Student: The target is a LuxR family transcriptional regulator from Sinorhizobium.

Target sequence: MKESSEPTLRREADEDMSFEFDPASVRTEYELLHLMRRLIARYRFQRFLIARLPLAEQQRFSESLVLSNWPAELVRQYDVSGAFHASVLVERLRQTKLPLAGGAELLDAARGDGGEMSVRQLQADSDMARHFALLLHTTYGEPFVVMLSGARDEPVGAERAVLYLTLVQLFECLERTFDAGSTVREKLSGREIECLRWAAAGKSSDEIAIILGISAYTVSSYFKSATRKLDAVNRMQAIARAMRMKLI

Starting minibinder: GGERYRLRLRVHGPPPIEFLDAPPEEDDDDVDAELTNEDGETERFPAKARVSKDEDGRLILRLEHRGKVRFFRLFTILVADDELLFEAEEIDR

Computed backbone of the complex, before any changes:
């Protein structure tokens, strides 16, 4: 291969797009914060956000955030309006496994005419002009939005591929931090999952107790705990939510 | 575990990211703290604050107000231009 006289191809395949880090060095959200800051600097973005896509209808935007450097006033405005979760971006991300890229219109409300509120007004500066976003799931199916924003054209070709894989790798590191400290109340236990699965199969609490070798009182306790963790009002809603999230 | 809070800190002086990165032997910074518990009850107070790391590398926030010292293990980290937001658990240190 002697195509050394084609510098354009060499520059496009250049180490400019590489991003290296040691996954074992990422043990907390603090290390991940700094990795995200390095990533946005490397790829010329200015803002980032990692947020749970909420399971509960009334969760505020700020309560869904895990890591971000978004302006505080923007976060506050989304807390009041709830508009982020109703945005074009979130609706489109739920319909694809591929990254989305675009401009300020992605943050418009998906429905209605009131969705250009604070985001476009606050994005008079360029830090929030263009977006690159993924919907990623934990190994147990919890959806997250991972989003970069800045004053650059959308990543294409090899750069898009490198960014996508890098963000997936960083997200896997983030998921490990959940196990270390922050996910105890959000995760269903193995017994809670078993109870939900048998109930979805039509078993009564007494039947589940026999199957699992525990008391019916204990089965009831697992259902109460699972229902609270799923933010459901009763067992039937808890089963339905668990099925929709593919936890059972 | 201890009580859970949402913390908002407005740091006087250094940018918020420099506050997070400051060595633990540095002097405390002045902050305006806002703590909201799980019941939605909010307390607001000025404080002396600094961040350190535990043996696992997790951030520990120390707040001192009127001679009373409180410690918080930090989870969620939101770094805005002029303030910090955390999810946290109050601990005995």
């Amino acid at each position: 291969m002697k195509e050394s006289s084609e510098p354009t191809l060499r520059r496009e395949a250049d180490e400019d797009m590489s991003f290296e880090f040691d996954p074992a060095s990422v043990r907390t959200e603090y290390e991940l914060l700094h990795l995200m800051r390095r990533l946005i600097a490397r790829y010329r973005f200015q803002r980032f956000l990692i947020a749970r896509l909420p399971l509960a209808e009334q969760q505020r935007f700020s309560e869904s955030l895990v890591l971000s450097n978004w302006p505080a006033e923007l976060v506050r405005q989304y807390d009041v309006s709830g508009a982020f979760h109703a945005s074009v971006l979130v609706e489109r991300l739920r319909q694809t496994k591929l990254p989305l890229a675009g401009g300020a219109e992605l943050l418009d409300a998906a429905r209605g005419d009131g969705g250009e509120m604070s985001v476009r007004q606050l994005q008079a500066d360029s830090d929030m002009a263009r977006h690159f976003a993924l919907l990623l799931h934990t190994t147990y199916g919890e959806p997250f939005v991972v989003m970069l924003s800045g004053a650059r054209d959308e990543p294409v070709g090899a750069e898009r591929a490198v960014l996508y894989l890098t963000l997936v790798q960083l997200f896997e590191c983030l998921e490990r931090t959940f196990d270390a400290g922050s996910t105890v109340r959000e995760k269903l236990s193995g017994r809670e999952i078993e109870c939900l699965r048998w109930a979805a199969a039509g078993k009564s609490s007494d039947e589940i107790a026999i199957i699992l070798g525990i008391s019916a009182y204990t089965v009831s306790s697992y259902f109460k705990s699972a229902t609270r963790k799923l933010d459901a009002v009763n067992r039937m809603q808890a089963i339905a939510r668990a099925m929709r999230m593919k936890l059972i | 575990g201890g009580e859970r809070y949402r913390l908002r800190l407005r740091v006087h002086g250094p940018p918020p990211i420099e506050f997070l990165d400051a060595p633990p032997e540095e002097d405390d910074d002045d902050v305006d703290a806002e703590l909201t518990n799980e019941d939605g009850e909010t307390e607001r107070f000025p404080a002396k604050a600094r961040v350190s790391k535990d043996e696992d590398g997790r951030l520990i926030l120390r707040l001192e107000h009127r001679g009373k010292v409180r410690f918080f293990r930090l989870f969620t980290i939101l770094v805005a231009d002029d303030e910090l937001l955390f999810e946290a658990e109050e601990i005995d240190r």

Tutor: All structures and binding effects here are inferred by computation, not observed.

Student: What happens when the binder takes Ile17Val and Phe75Tyr?

Tutor: Ile17, on the binder's helix, packs against target His34 and Arg37, while Phe75, on a strand, grazes target Gly181. The pair is predicted to be very harmful. Val17 keeps Arg37 but loses His34, and Tyr75 only brushes target Glu29. Either swap could be responsible.

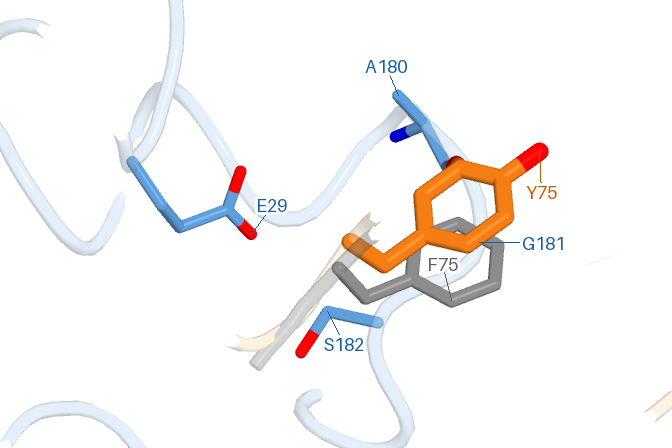
Phe75Tyr near target Glu29, Ala180, Gly181 and Ser182, with the old side chain gray, the new one orange and target residues blue. Here and below, any dashes link polar atoms that lie close in one sampled model; the discussion ignores those that don't recur across predictions.

Student: And Arg58Ser with Phe75Ser?

Tutor: Binder Arg58, also on a strand, lightly touches target Thr28, Ala180 and Gly181, and Phe75 grazes Gly181. The modelled interaction gets much weaker. Ser58 loses Ala180, Ser75 brushes target Glu29, and binder Ile77 stops packing on Glu29. Shrinking both large side chains may remove support from the interface's edge.

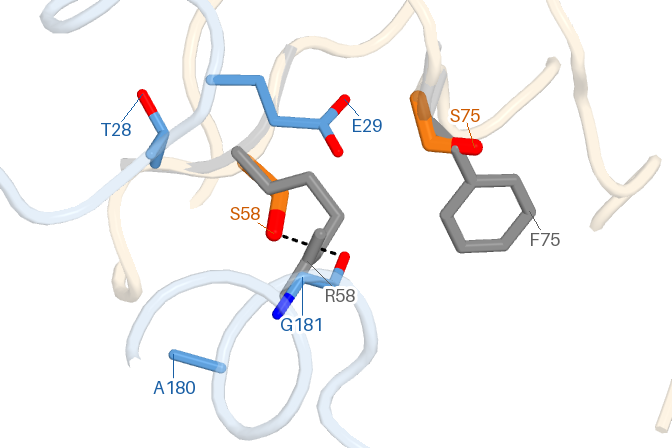
Arg58Ser and Phe75Ser, overlaid near target Thr28, Glu29, Ala180 and Gly181.

Student: How about Phe71Tyr and Ala80Ser?

Tutor: Binder Phe71 sits on a strand with no lasting target contact, and Ala80, in a loop, rests on target Pro71 and Ala72. Predicted binding is improved, making this variant the running best. Tyr71 stays clear of the target, and Ser80 packs on Ala72. Binder Thr76 picks up target Leu65 as binder Leu78 loses it, and binder Arg10 leaves the like-charged target Arg76. Less repulsion might help, though neither swap can take sole credit.

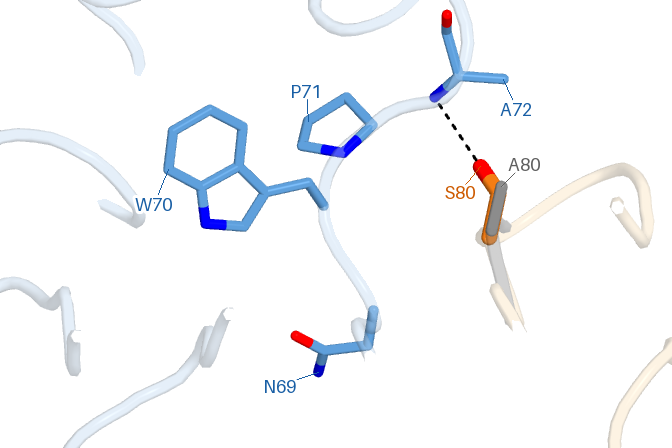
Ala80Ser beside target Asn69, Trp70, Pro71 and Ala72.

Student: What does Leu78Val do by itself?

Tutor: Leu78 lies in the binder strand that pairs with the target's, and packs on target Ser68, Asn69, Trp70 and Val75. The swap is predicted to stabilize the complex and joins the running best. Val78 packs on target Leu65 and Ser68. Binder Thr76 gives up Leu65, and binder Arg58 loses a salt bridge to target Glu29. Valine's branched shape favors strands, which may outweigh those losses.

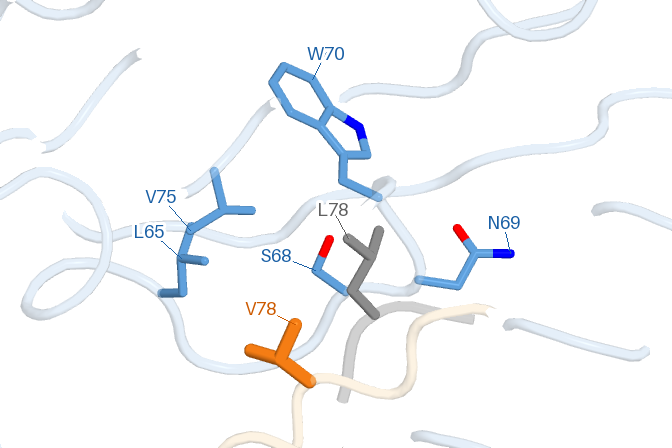
Leu78Val among target Leu65, Ser68, Asn69, Trp70 and Val75.

Student: What about reversing charges with Arg8Glu and Arg73Glu?

Tutor: Both arginines are on binder strands, and neither holds a steady target contact in the running best. The variant is predicted to bind far worse, with no reliable placement on the target. Direct contacts don't explain this, though the shift in charge might disturb the binder's fold or its attraction to the target.

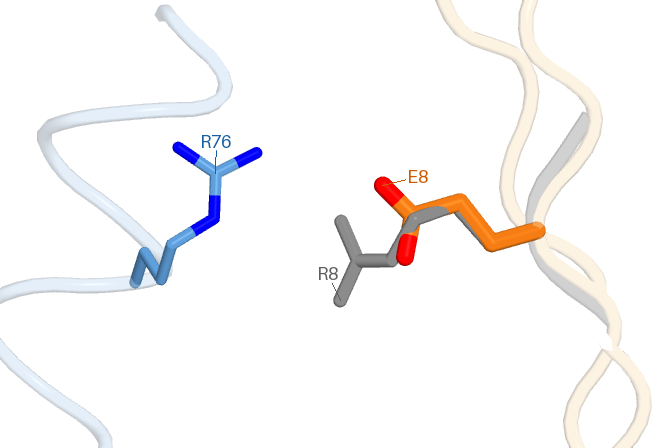
Arg8Glu, overlaid on the earlier pose near target Arg76.

Student: And Gly2Ser with Ser80Asp?

Tutor: Gly2 is in a binder loop without target contacts, while Ser80 now rests on target Pro71 and Ala72. Predicted binding is sharply reduced. Ser2 stays uninvolved, and Asp80 keeps that packing and hydrogen-bonds to Ala72's backbone. However, the binder shifts, and its Asp81 loses a salt bridge to target Arg47. Adjacent negative charges may unsettle the loop.

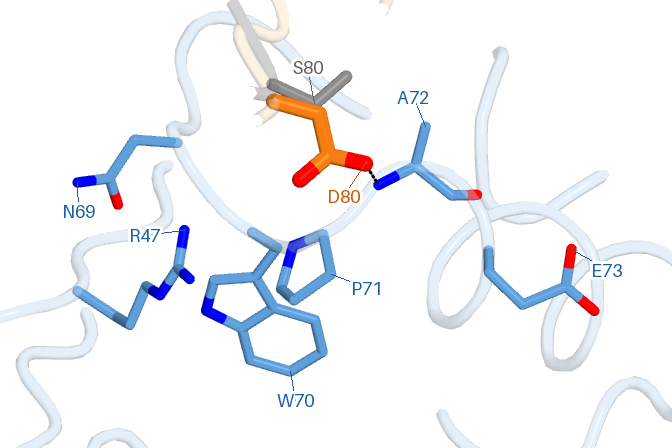
Ser80Asp near target Arg47 and the stretch from Asn69 to Glu73.

Student: What comes of Asp56Glu and Thr76Asn?

Tutor: Both are in binder loops: Asp56 skims target Arg27 and Thr28, and Thr76 packs on target Val66. The modelled interaction gets stronger, so both swaps enter the running best. Glu56 only skims Thr28. Asn76 keeps Val66 and uses its backbone to hydrogen-bond to target Glu29, although binder Ile77 loses target Leu33. Asparagine may allow a loop shape suited to that bond, but Glu56 could contribute too.

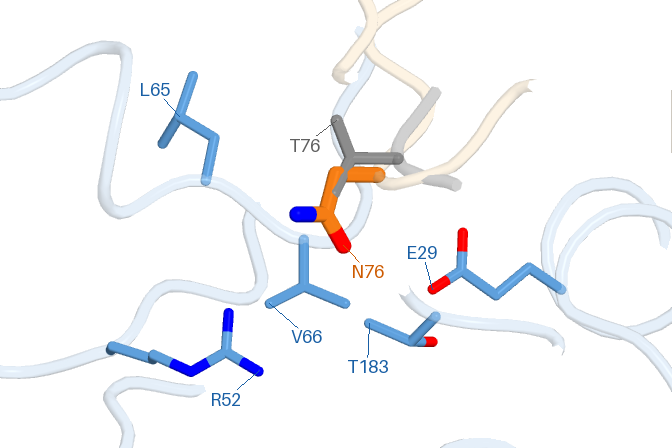
Thr76Asn with target Glu29, Arg52, Leu65, Val66 and Thr183.

Student: How do Glu38Ala and Leu84Asn fare?

Tutor: Neither binder residue touches the target consistently; Glu38 is in a loop and Leu84 on a strand. The swaps are predicted to destabilize the complex severely, and no dependable pose emerges. The contacts offer no explanation, but replacing a hydrophobic strand residue with asparagine could weaken the binder's fold.

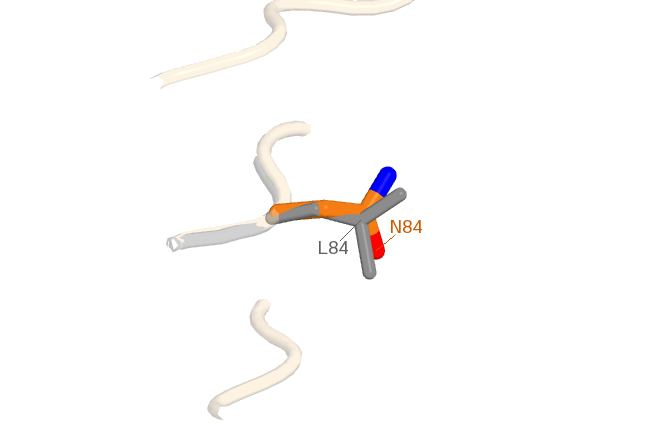
Leu84Asn, overlaid on the earlier pose, with no target residue close enough to draw.

Student: And Pro15Ala with His65Tyr?

Tutor: Binder Pro15, in a loop, and His65, on a strand, also lack steady target contacts. This pair is predicted to be harmless, but brings no clear gain and isn't kept. The new residues stay off the target too, which probably explains the tolerance.

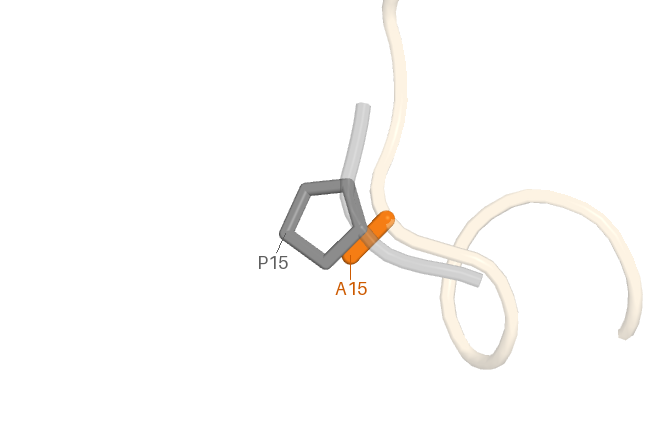
Pro15Ala, with no target residue close enough to draw.

Student: What about Ile17Tyr with Phe75Thr?

Tutor: Binder Ile17 lies against target His34 and Arg37, and Phe75 now grazes target Glu29, Gly181 and Ser182. Predicted binding is reduced. Tyr17 trades His34 for target Leu33 while keeping Arg37, and Thr75 brushes only Glu29. The ring may fit the target helix less well, or threonine may be too short for its site.

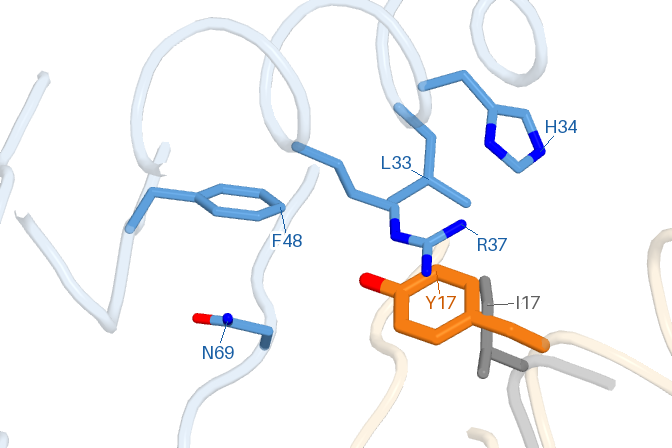
Ile17Tyr near target Leu33, His34, Arg37, Phe48 and Asn69.

Student: What do Gly57Asn and Val79Met do?

Tutor: Binder Gly57, on a strand, just reaches target Thr28. Val79, in the pairing strand, packs on target Leu33 and bonds backbone to backbone with target Ser68. The variant is predicted to bind much worse and has no trustworthy pose. Methionine may be too long to sit against Leu33 with the strands paired, though losing the glycine could also matter.

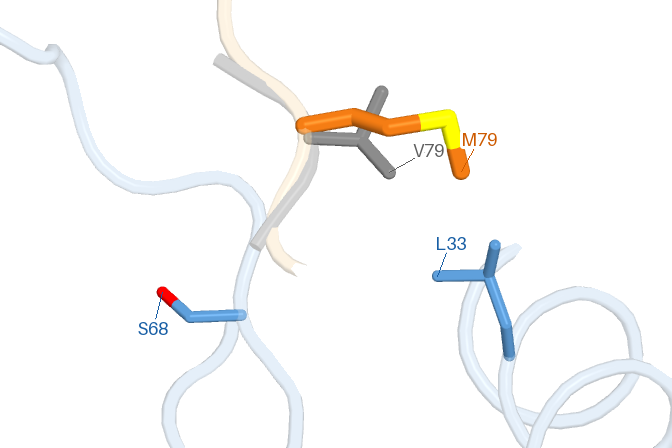
Val79Met, overlaid on the earlier pose beside target Leu33 and Ser68.

Student: And Asp21Glu with Leu59Arg?

Tutor: Asp21, on the binder's helix, hydrogen-bonds to target Tyr30 and His34, while Leu59 packs on Tyr30 from a strand. Together the swaps are predicted to be very harmful. Glu21 keeps the bonds and packs on both residues, and Arg59 bonds to and packs on Tyr30. Yet binder Ile17, Lys53 and Ile77 lose their packing on target His34, Tyr30 and Leu67, respectively. The longer side chains may push their neighbors away.

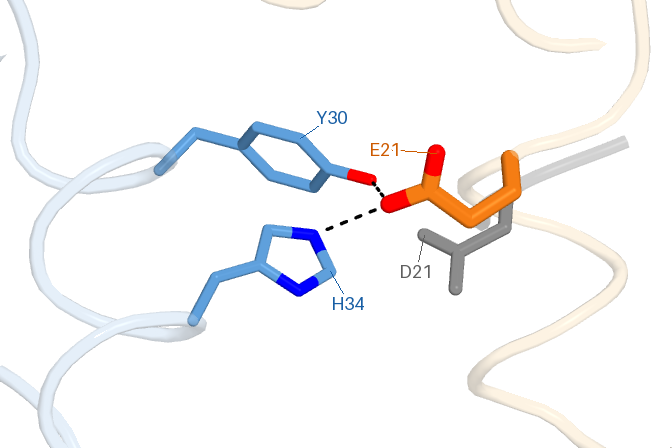
Asp21Glu facing target Tyr30 and His34.

Student: How about Ile17Gln with Phe75Lys?

Tutor: Again, binder Ile17 packs on target His34 and Arg37, and Phe75 grazes target Glu29, Gly181 and Ser182. Predicted binding is essentially unchanged, so the running best stands. Gln17 keeps only Arg37, which suggests that losing His34 doesn't by itself explain the earlier setbacks. Lys75 brushes target Glu29, Asp179 and Ser182, where a positive charge may suit the acidic surroundings and offset a cost.

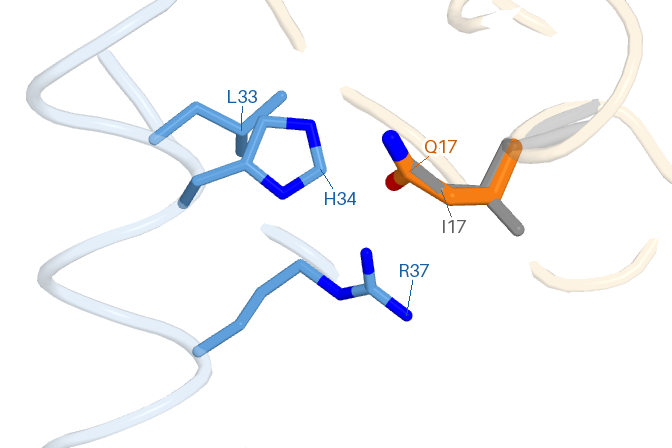
Ile17Gln beside target Leu33, His34 and Arg37.

Student: And Gly57Ser with Asn76Met?

Tutor: Binder Gly57 skims target Thr28, while Asn76 packs on target Val66 and bonds through its backbone to target Glu29. The modelled interaction gets weaker. Ser57 brushes Thr28 and target Glu31. Met76 packs on Val66 and target Leu65, but the Glu29 bond disappears. That bond may be worth more than extra packing, although both variants replacing Gly57 have also lost ground.

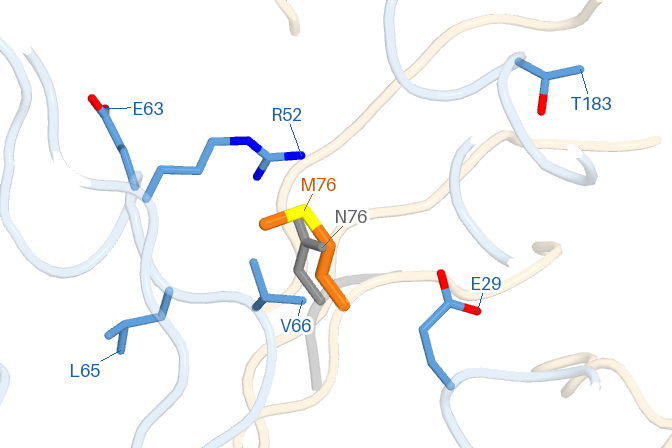
Asn76Met with target Glu29, Arg52, Glu63, Leu65, Val66 and Thr183.

Student: What about Leu20Phe alone?

Tutor: Leu20, on the binder's helix, makes only glancing contact with target Tyr30 and Leu33. The swap is predicted to destabilize the complex greatly. Phe20 brushes only Tyr30, and the binder shifts. Its Ile17 and Asp21 lose their hold on target His34, and its Ser80 loses a hydrogen bond to target Trp70's backbone. The ring is probably too bulky here.

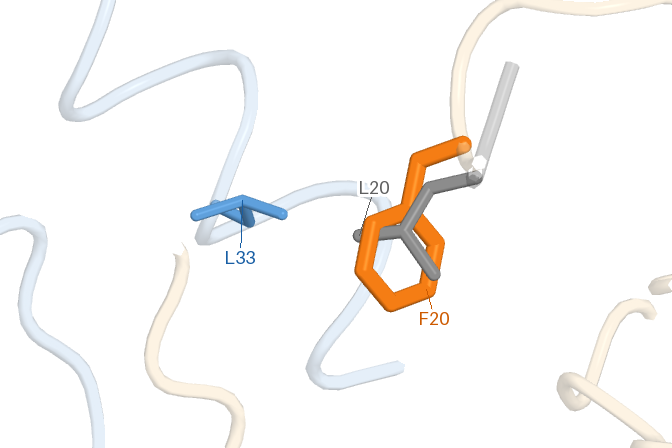
Leu20Phe beside target Leu33.

Student: And Ile77Val with Ser80Glu?

Tutor: Binder Ile77 packs on target Glu29, Tyr30 and Leu67, and pairs its backbone with target Val66 and Ser68. Ser80 rests on target Ala72 and hydrogen-bonds to the backbones of Trp70 and Ala72. Predicted binding is greatly reduced, and the binder's position becomes uncertain. Valine may underfill the site, or glutamate may be too long and charged for the loop.

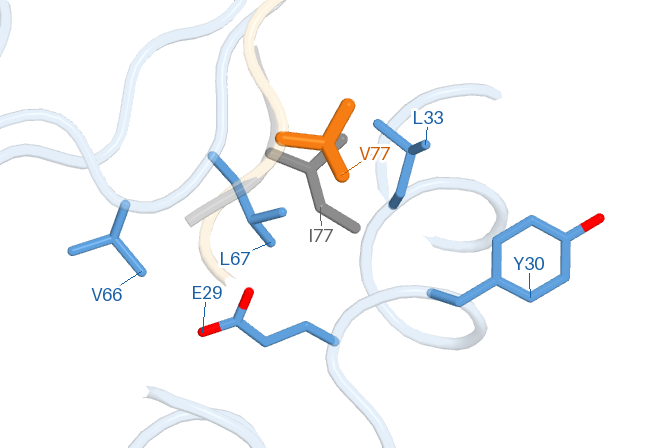
Ile77Val, overlaid on the earlier pose among target Glu29, Tyr30, Leu33, Val66 and Leu67.

Student: What happens with Leu20Phe and Ser80Val together?

Tutor: Binder Leu20 grazes target Tyr30 and Leu33, and Ser80 bonds to the target backbone at Trp70 and Ala72. The variant is predicted to bind far worse, without a convincing pose. Valine lacks serine's hydrogen-bonding hydroxyl, but Leu20Phe is already very costly alone, so valine's share is unclear.

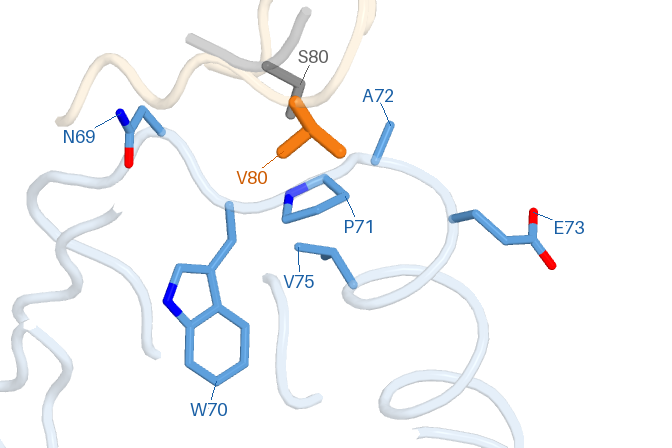
Ser80Val, overlaid on the earlier pose near target Asn69 to Glu73 and Val75.

Student: Which design is best overall?

Tutor: The one carrying Asp56Glu, Phe71Tyr, Thr76Asn, Leu78Val and Ala80Ser. It is predicted to bind far better than the start, with a confidently modelled interface.

Final sequence: GGERYRLRLRVHGPPPIEFLDAPPEEDDDDVDAELTNEDGETERFPAKARVSKDEEGRLILRLEHRGKVRYFRLFNIVVSDDELLFEAEEIDR

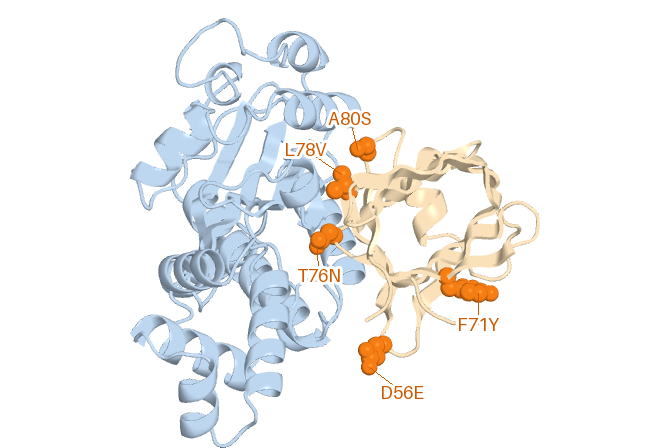
The final complex, with the target pale blue, the binder pale orange and side chains that differ from the start as orange spheres.

Student: So what does this target want from a binder?

Tutor: The predictions favor a strand paired with target Val66 to Ser68, carrying branched hydrophobic side chains: Ile77 against target Tyr30 and Leu67, Val78 against Leu65, and Val79 against Leu33. They favor small polar residues at its ends, with Asn76 bonding through its backbone to target Glu29 and Ser80 bonding to the target backbone at Trp70 and Ala72. Beyond that, the binder's acidic Asp81 and Glu83 meet target Arg47 and Arg76.

Against the target helix, they favor the binder's short Asp21 bonding to Tyr30 and His34, with Leu59 and Lys53 packed on Tyr30 and Ile17 on His34 and Arg37. Glutamine at binder position 17 seems tolerable alongside Lys75.

The clearest thing to avoid is a bulky ring at binder position 20. Evidence from paired swaps also argues against longer side chains at 21, 59 and 79, a shorter one at 77, acids at 80 and replacing Gly57. Even away from the interface, reversing charges or making a hydrophobic strand residue polar may be costly.